# Mutating a minibinder against a response regulator receiver protein

A histidine, able both to pack against hydrocarbon and to form hydrogen bonds, projects from a strand of the response regulator receiver protein of *Thermosphaera aggregans*. The surface around it is the site for an 81-residue helical minibinder. All structures and binding effects described here are computed, and none is measured.

Target sequence: MVGNNIIVVTVGKGWVSSLASSEKLLVYDMDSRKILAEIPSPGINIDVLEDLLDEYDASILVSTSIPEESILAIEEGGVKIHIVKPVKLEEFLENL

Starting binder sequence: SRRERIERIRRLLEELRRSEGSDKYDLVLLRVIIELMILLSERARERGRRRSEARAEVWRLYDLAERDPEAFIREVRRVIQ

Backbone model:
Amino acid sequence: MVGNNIIVVTVGKGWVSSLASSEKLLVYDMDSRKILAEIPSPGINIDVLEDLLDEYDASILVSTSIPEESILAIEEGGVKIHIVKPVKLEEFLENL
Amino acid sequence: SRRERIERIRRLLEELRRSEGSDKYDLVLLRVIIELMILLSERARERGRRRSEARAEVWRLYDLAERDPEAFIREVRRVIQ
């Protein structure tokens, strides 16, 4: 039923940001095109990040950069990493 | 509608090709992946297949996009028909 249709976006200061500098994680449902949650970002605390990604059954993590040492752990959890250049959150959402 | 989604994917693939080398490329690619996930998940459910099979196909295509963008475009066009 739920087909891994959740993306998580690292956000800071109204922009899609790096994981390290992010203030919030935005949880977005691809099907409904709605924001399900805005939660405090764990930053580079990978254990907390993995728990959050698992909680929402996230398919894709969108960020401007992810520390190399975190990439393997995230991908092993079944989450694809998609890197974008910095972009205002409003512009990012308008293009979804 | 499914037909509208397939046409949308075709238009996004044209936009993806045009956006190569630009700041927009990764955003357009993400849009293609999102639409593919929705389409293939719906098809899997209708055919009694597991959701994980749709996800695996999308990830295969996503990985292809990094290696060979033109092959990605050709394969997506074949798959969505």

The histidine is target His82. From binder helix 2, Leu29 and Leu30 rest against it, and Leu30 also reaches a hydrophobic patch of target Ile60, Val62, Phe92 and Leu96. From helix 3, Trp59, Tyr62 and Asp63 gather around target Lys80. In each round, a script applies mutations to the best design so far. Mutations always refer to the binder.

## Round 1: Leu30Phe and Arg51His

With Leu30Phe and Arg51His, predicted binding is probably looser than in the starting design. Phe30 keeps the leucine's partners and adds target Ile7, while His51 on helix 3 hydrogen-bonds to target Asn4 and Asn5, where arginine only grazed the target's N-terminus. Binder Asp26, however, loses its backbone hydrogen bond to target His82 and its contact with Val84. New contacts need not add up to a better interface, and the pair is dropped.

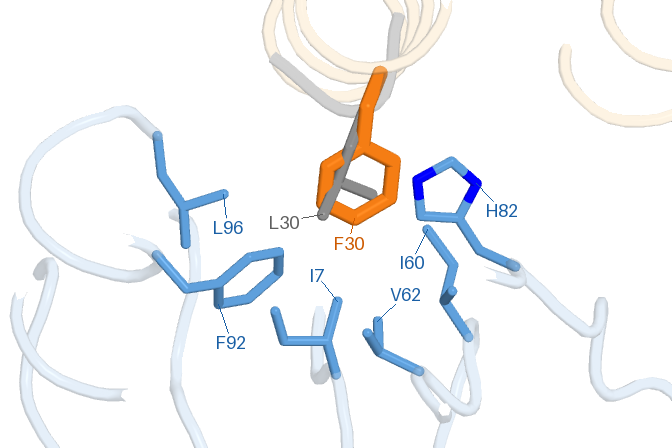
Leu30Phe among target Ile7, Ile60, Val62, His82, Phe92 and Leu96, with the old side chain gray, the new one orange and target residues blue. The close-ups each come from a single predicted structure, whose polar contacts are dashed; only those that persist from model to model count as bonds in the text.

## Round 2: Leu27Phe and Met37Asn

The Leu27Phe and Met37Asn mutant looks like a large step backward in predicted binding. On helix 2, Leu27 lies against target Val84 and Phe92, whereas Met37 only brushes target Asn4. The mutant cannot be placed reliably on the target, so crowding by the new ring remains a conjecture.

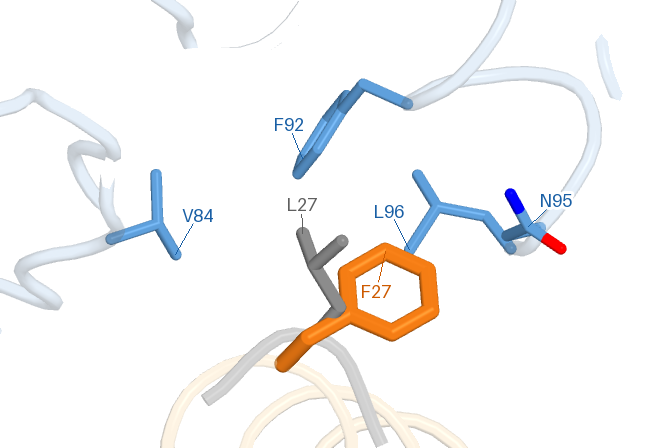
Leu27Phe beside target Val84, Phe92, Asn95 and Leu96.

## Round 3: Leu29Ile, Glu35Trp and Tyr62Phe

Together, Leu29Ile, Glu35Trp and Tyr62Phe seem to hurt predicted binding. Ile29 still touches target His82. Trp35 on helix 2 replaces a salt bridge to target Arg33 with packing, and Phe62, lacking a hydroxyl, loses the hydrogen bond to His82 while reaching target Ile60. The lost polar interactions may outweigh the gains, which include a salt bridge from binder Glu66 to target Lys80.

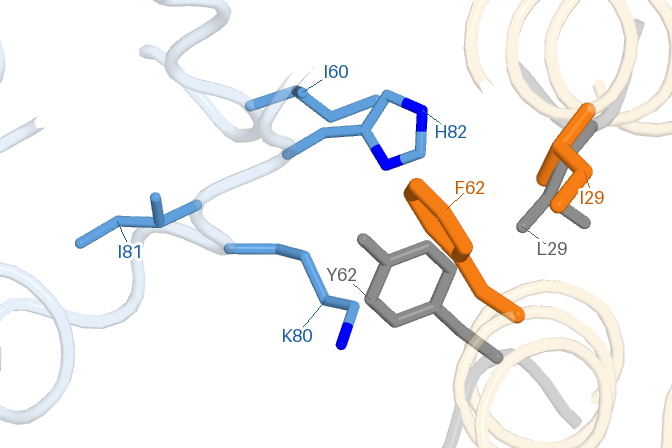
Tyr62Phe and Leu29Ile beside target Ile60, Lys80, Ile81 and His82.

## Round 4: Leu29Val, Glu35Ile and Arg55Lys

Leu29Val, Glu35Ile and Arg55Lys give a complex predicted to be much looser. Val29 retains target His82, but Ile35 forfeits the salt bridge to target Arg33 without finding another partner. Position 55 on helix 3 shifts from target Asn4 to Ser59, and binder Ile38 leaves target Met30. Losing the acid at 35 is a plausible cost shared with round 3.

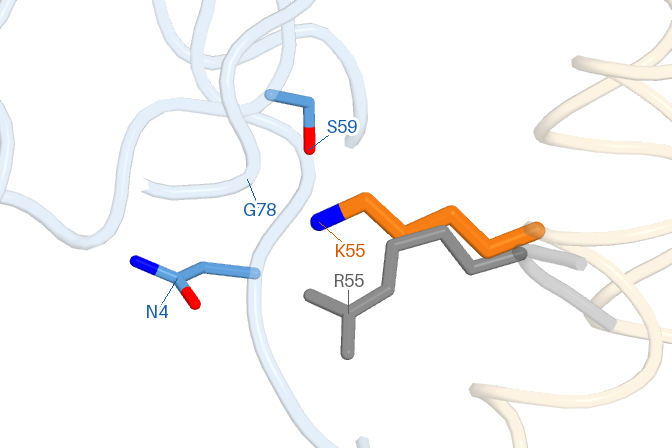
Arg55Lys near target Asn4, Ser59 and Gly78.

## Round 5: Asp23Asn, Leu30Gln and Asp63Asn

The Asp23Asn, Leu30Gln and Asp63Asn mutant looks like a severe setback in the predictions, with no dependable binding geometry. It neutralizes the loop residue Asp23 and the helical Asp63, which form salt bridges to target Lys85 and Lys80 respectively. It also puts a polar amide where leucine met the hydrophobic patch. Any of these could be responsible.

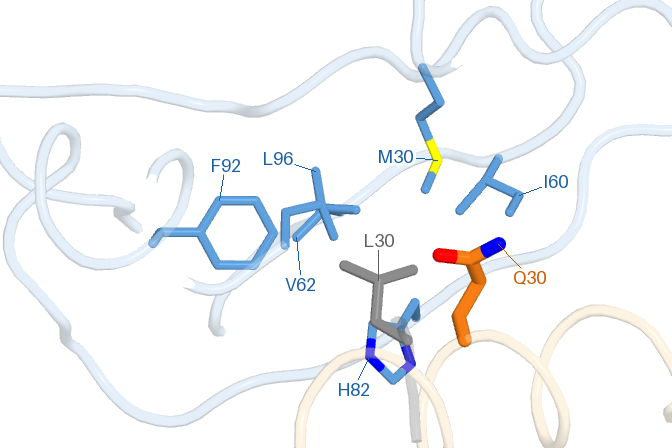
Leu30Gln among target Met30, Ile60, Val62, His82, Phe92 and Leu96.

## Round 6: Leu27Phe, Ile38Trp and Arg55Asp

Leu27Phe, Ile38Trp and Arg55Asp seem to hurt modelled binding badly. Larger rings replace the helix 2 side chains that met target Val84, Phe92 and Met30, and the charge beside target Asn4 is reversed. Excess bulk is a possible cause, but no trustworthy complex emerges in which to check it.

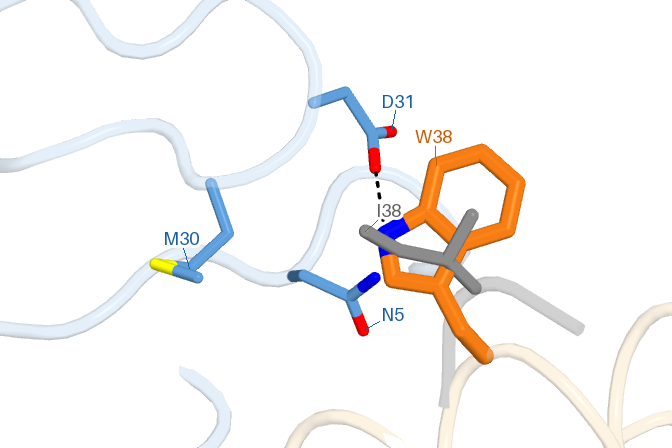
Ile38Trp near target Asn5, Met30 and Asp31.

## Round 7: Leu27Arg and Arg51Ala

With Leu27Arg and Arg51Ala, predicted binding is probably indistinguishable from that of the starting design, which remains the best so far. Arg27 preserves contact with target Val84 and Phe92, adds Val87 and forms a salt bridge to Glu91. Its flexible hydrocarbon stem apparently stands in for leucine. Ala51 stays marginal to the interface, and binder Ile38 loses target Met30.

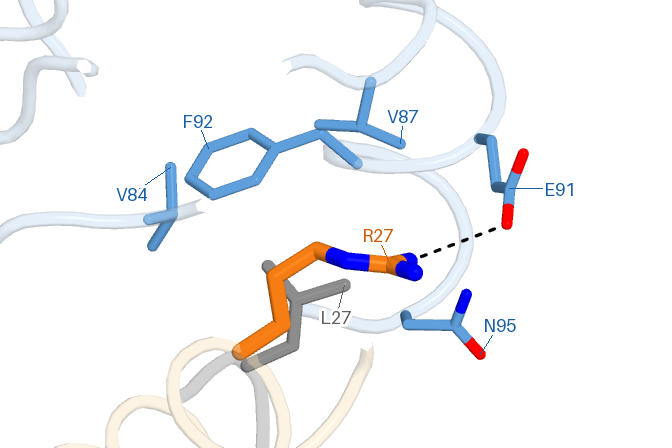
Leu27Arg beside target Val84, Val87, Glu91 and Phe92.

## Round 8: Arg8Gln and Leu29Ile

The Arg8Gln and Leu29Ile mutant looks neutral for predicted binding and is not retained. Gln8 removes a positive charge on helix 1 near target Arg33, and Ile29 meets target His82 as leucine did. This tolerance suggests that the penalty in round 3 comes mainly from position 35 or 62.

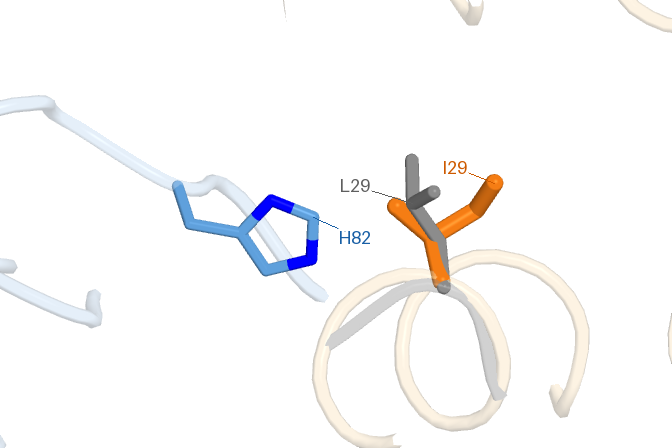
Leu29Ile beside target His82.

## Round 9: Leu30Lys, Arg55Ala and Tyr62Arg

Leu30Lys, Arg55Ala and Tyr62Arg seem to weaken predicted binding greatly, leaving the binder's position uncertain. Lysine brings a charge to the hydrophobic patch, where shedding its water would probably be costly. Arg62 replaces the ring against target Lys80 and His82 and may repel that lysine, while Ala55 removes the long side chain that reached target Asn4.

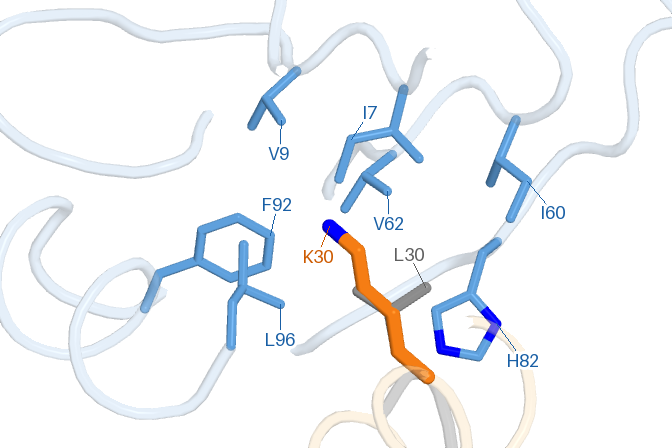
Leu30Lys, overlaid on the earlier design's pose, among target Ile7, Val9, Ile60, Val62, His82, Phe92 and Leu96.

## Round 10: Leu30Ala and Ile33His

With Leu30Ala and Ile33His, the modelled complex is probably far looser. Alanine keeps only target His82 from the leucine's partners. His33 on helix 2, where isoleucine scarcely reached target Ile60, now meets Ile60 and Lys80 and hydrogen-bonds to His82. Binder Asp23, Asp26 and Leu27 all lose interactions. The gains around the patch apparently cannot compensate for vacating it.

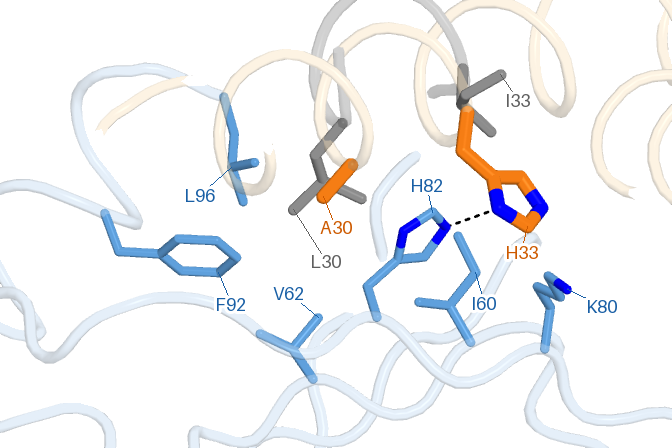
Leu30Ala and Ile33His among target Ile60, Val62, Lys80, His82, Phe92 and Leu96.

## Round 11: Leu29Gln and Ile38Asn

The Leu29Gln and Ile38Asn mutant looks like a step backward in computed affinity. Gln29 still lies against target His82, and Asn38 exchanges packing with target Met30 for a hydrogen bond to Asn5. Amides already bond well to water, so they may gain less from burial than the hydrocarbons they replace.

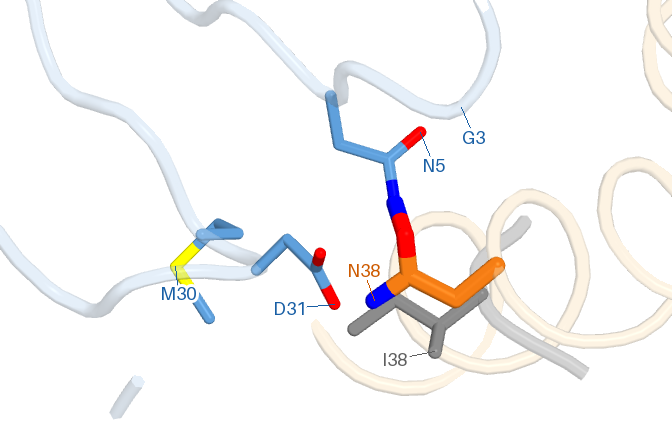
Ile38Asn near target Gly3, Asn5, Met30 and Asp31.

## Round 12: Leu30Glu and Met37His

Leu30Glu and Met37His seem to hurt predicted binding severely, and no reliable arrangement of the complex results. Met37 has little contact to lose, which directs suspicion to the carboxylate at 30. As with glutamine and lysine, a polar group probably suits the target's hydrophobic patch poorly.

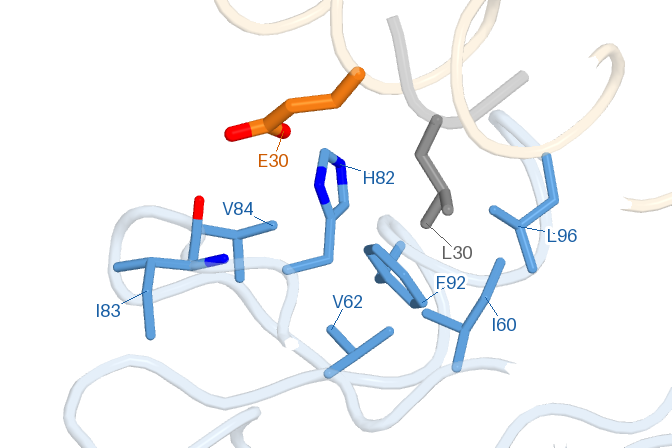
Leu30Glu among target Ile60, Val62, His82, Val84, Phe92 and Leu96.

## Round 13: Met37Leu and Arg55Lys

With Met37Leu and Arg55Lys, predicted binding is probably tighter, and this becomes the best design so far. Both old side chains lay by target Asn4. Leu37 now skims target Asn5 and Ile60, and Lys55 skims Ser59 and Gly78. Binder Arg8 is no longer close to target Arg33, which may ease repulsion, but these faint contacts do not really explain the gain. Both mutations are carried forward.

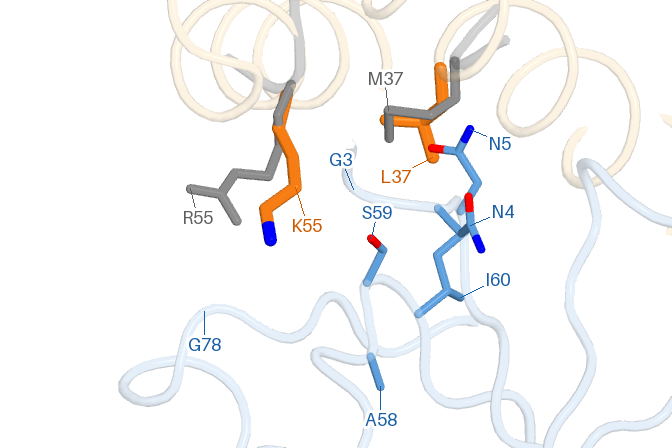
Arg55Lys and Met37Leu near target Asn4, Asn5, Ser59, Ile60 and Gly78.

## Round 14: Arg5Ile, Trp59Phe and Tyr62His

The Arg5Ile, Trp59Phe and Tyr62His mutant looks like an improvement in predicted binding, and all three mutations join the best design so far. Position 5 on helix 1 has no lasting target contact before or after. Phe59 keeps target Lys80 but trades Ser59 and Ile60 for Gly78 and Val79. His62 preserves the packing with target Lys80 and the hydrogen bond to His82.

Binder Arg51 gains a hydrogen bond to target Ser59, and Lys55 gains one to the backbone of target Gly78. The smaller rings may let helix 3 settle more favorably, although no single mutation can be credited.

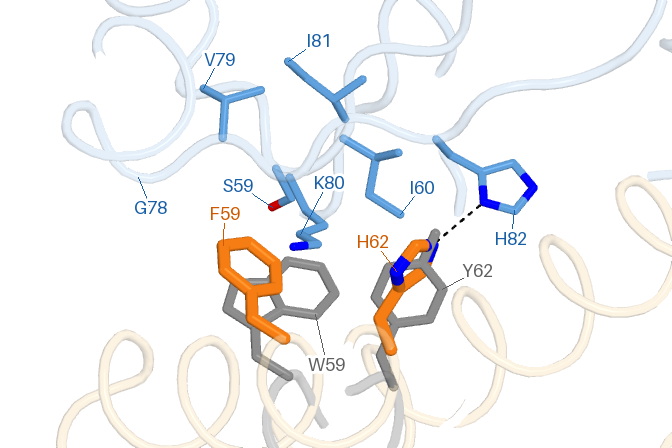
Trp59Phe and Tyr62His beside target Ser59, Ile60, Gly78, Val79, Lys80 and His82.

## Round 15: Asp23Glu, Arg31Tyr and Lys55His

Asp23Glu, Arg31Tyr and Lys55His together seem not to matter for predicted binding and are set aside. Glu23 loses the salt bridge to target Lys85. Tyr31 on helix 2 keeps target Asn95 and Leu96 and adds a hydrogen bond to the Phe92 backbone, while His55 bonds to target Asn5 instead of Gly78. With binder Lys24 now pairing with target Glu91, gains and losses may cancel.

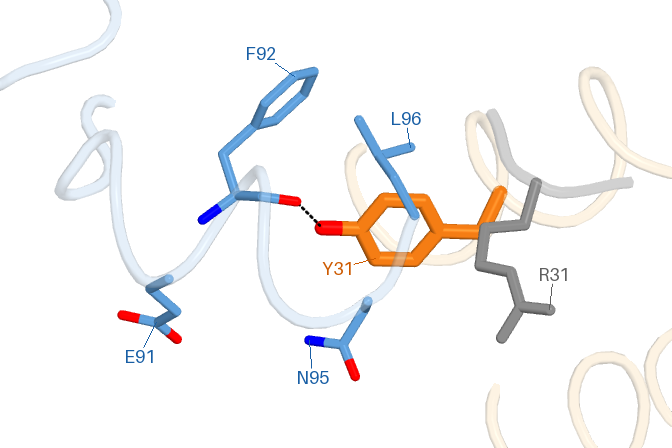
Arg31Tyr beside target Glu91, Phe92, Asn95 and Leu96.

## Round 16: Arg2Glu, Glu20Arg and Leu37Phe

With Arg2Glu, Glu20Arg and Leu37Phe, computed affinity is probably level with the best design so far, which stands. The charge reversals, in helix 1 and the following loop, involve no persistent target contact. Phe37 extends beyond target Asn5 to Met30, Ser59 and Ile60, while binder Arg31 loses target Leu96. There appears to be room for a ring here, without evident benefit.

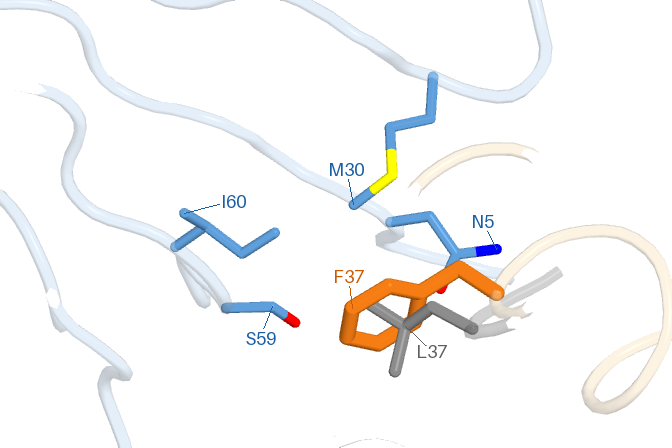
Leu37Phe among target Asn5, Met30, Ser59 and Ile60.

## Round 17: Leu27Val, Arg31Ile and Ile34Phe

The Leu27Val, Arg31Ile and Ile34Phe mutant looks like a setback for predicted binding. Along helix 2, Val27 exchanges target Val84 for Asn95, Ile31 gives up Asn95, and Phe34 adds target Asn5 to its contact with Met30. Binder Leu30 also loses target Leu96. The shorter, β-branched side chains may cover the target's C-terminal region less well.

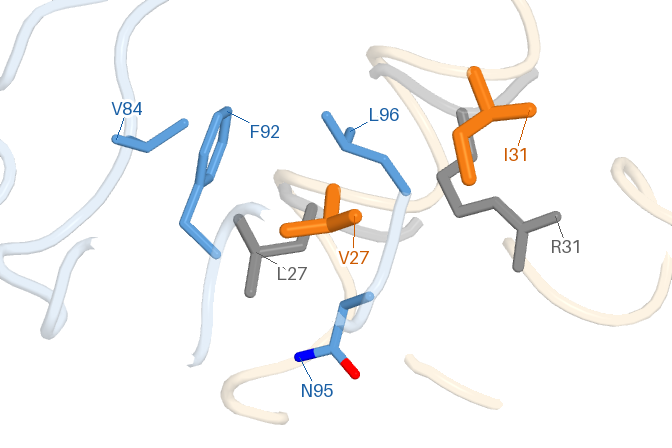
Leu27Val and Arg31Ile beside target Val84, Phe92, Asn95 and Leu96.

## Round 18: Leu27Phe, Glu42Ile and Lys55Leu

Leu27Phe, Glu42Ile and Lys55Leu seem to hurt modelled binding greatly. Phe27 keeps target Phe92 but moves from Val84 to Asn95, and binder Leu30 and Arg31 both lose target Leu96, as though the rigid ring disturbs its neighbors. Leu55 loses lysine's hydrogen bond to target Gly78, another possible cost. Position 42 on helix 2 stays out of the interface.

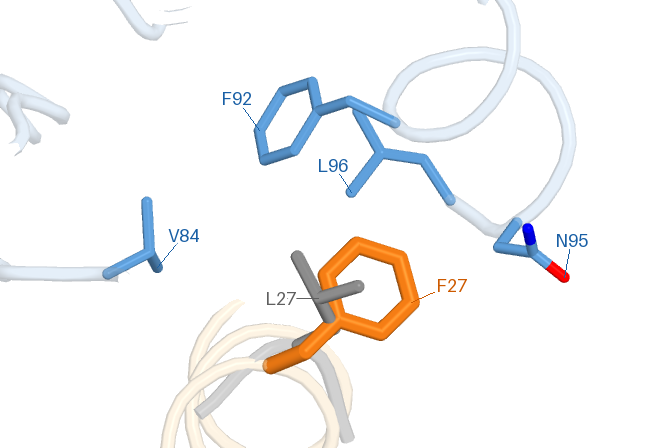
Leu27Phe near target Val84, Phe92, Asn95 and Leu96.

## Round 19: Leu30Phe and Ser41Pro

With Leu30Phe and Ser41Pro, predicted binding is probably far looser. Phe30 again adds target Ile7 to the leucine's partners. Pro41 loses serine's glancing contact with target Asn5, and binder Arg51 loses its hydrogen bonds to target Asn4, Asn5 and Ser59. Proline lacks a backbone amide hydrogen and may distort helix 2, compounding any cost of the larger ring.

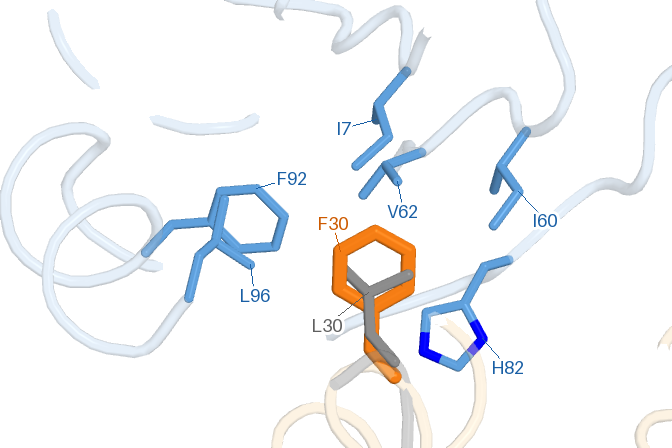
Leu30Phe among target Ile7, Ile60, Val62, His82, Phe92 and Leu96.

## The resulting design and the target's preferences

The best design overall comes from round 14 and carries Arg5Ile, Met37Leu, Arg55Lys, Trp59Phe and Tyr62His. It is predicted to bind far better than the starting design, through a confidently modelled interface.

Final binder sequence: SRREIIERIRRLLEELRRSEGSDKYDLVLLRVIIELLILLSERARERGRRRSEAKAEVFRLHDLAERDPEAFIREVRRVIQ

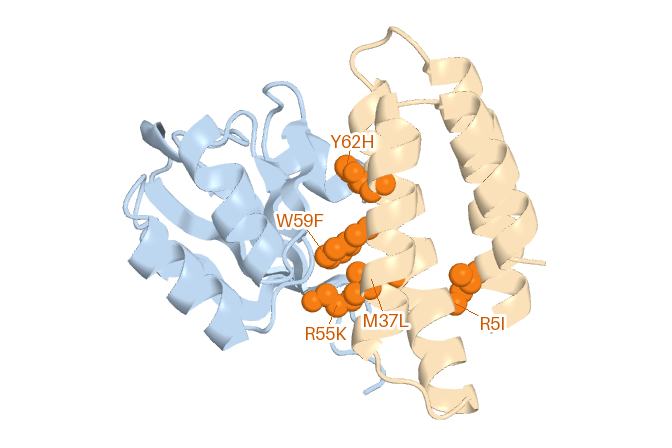
The final complex, with the target pale blue, the binder pale orange and side chains that differ from the start shown as orange spheres.

Because every round combines mutations, preferences at single positions are inferences. The predictions most consistently favor leucine at binder position 30, against target His82 and the adjoining hydrophobic patch. Position 27 seems to need a side chain that spans target Val84 and Phe92, as leucine and arginine do. Aliphatic residues suit positions 29, 34 and 38, while 31 accepts arginine or tyrosine and 37 accepts leucine or phenylalanine.

On binder helix 3, the favored combination places Phe59 against target Gly78 through Lys80, a hydrogen-bonding histidine at 62 beside target His82, and Arg51 and Lys55 within reach of the target's polar loops. Acids at binder positions 23 and 63 complement target Lys85 and Lys80. The predictions argue against smaller, aromatic, polar or charged replacements for Leu30, phenylalanine or valine at 27, hydrophobic replacements for Glu35, and proline within helix 2.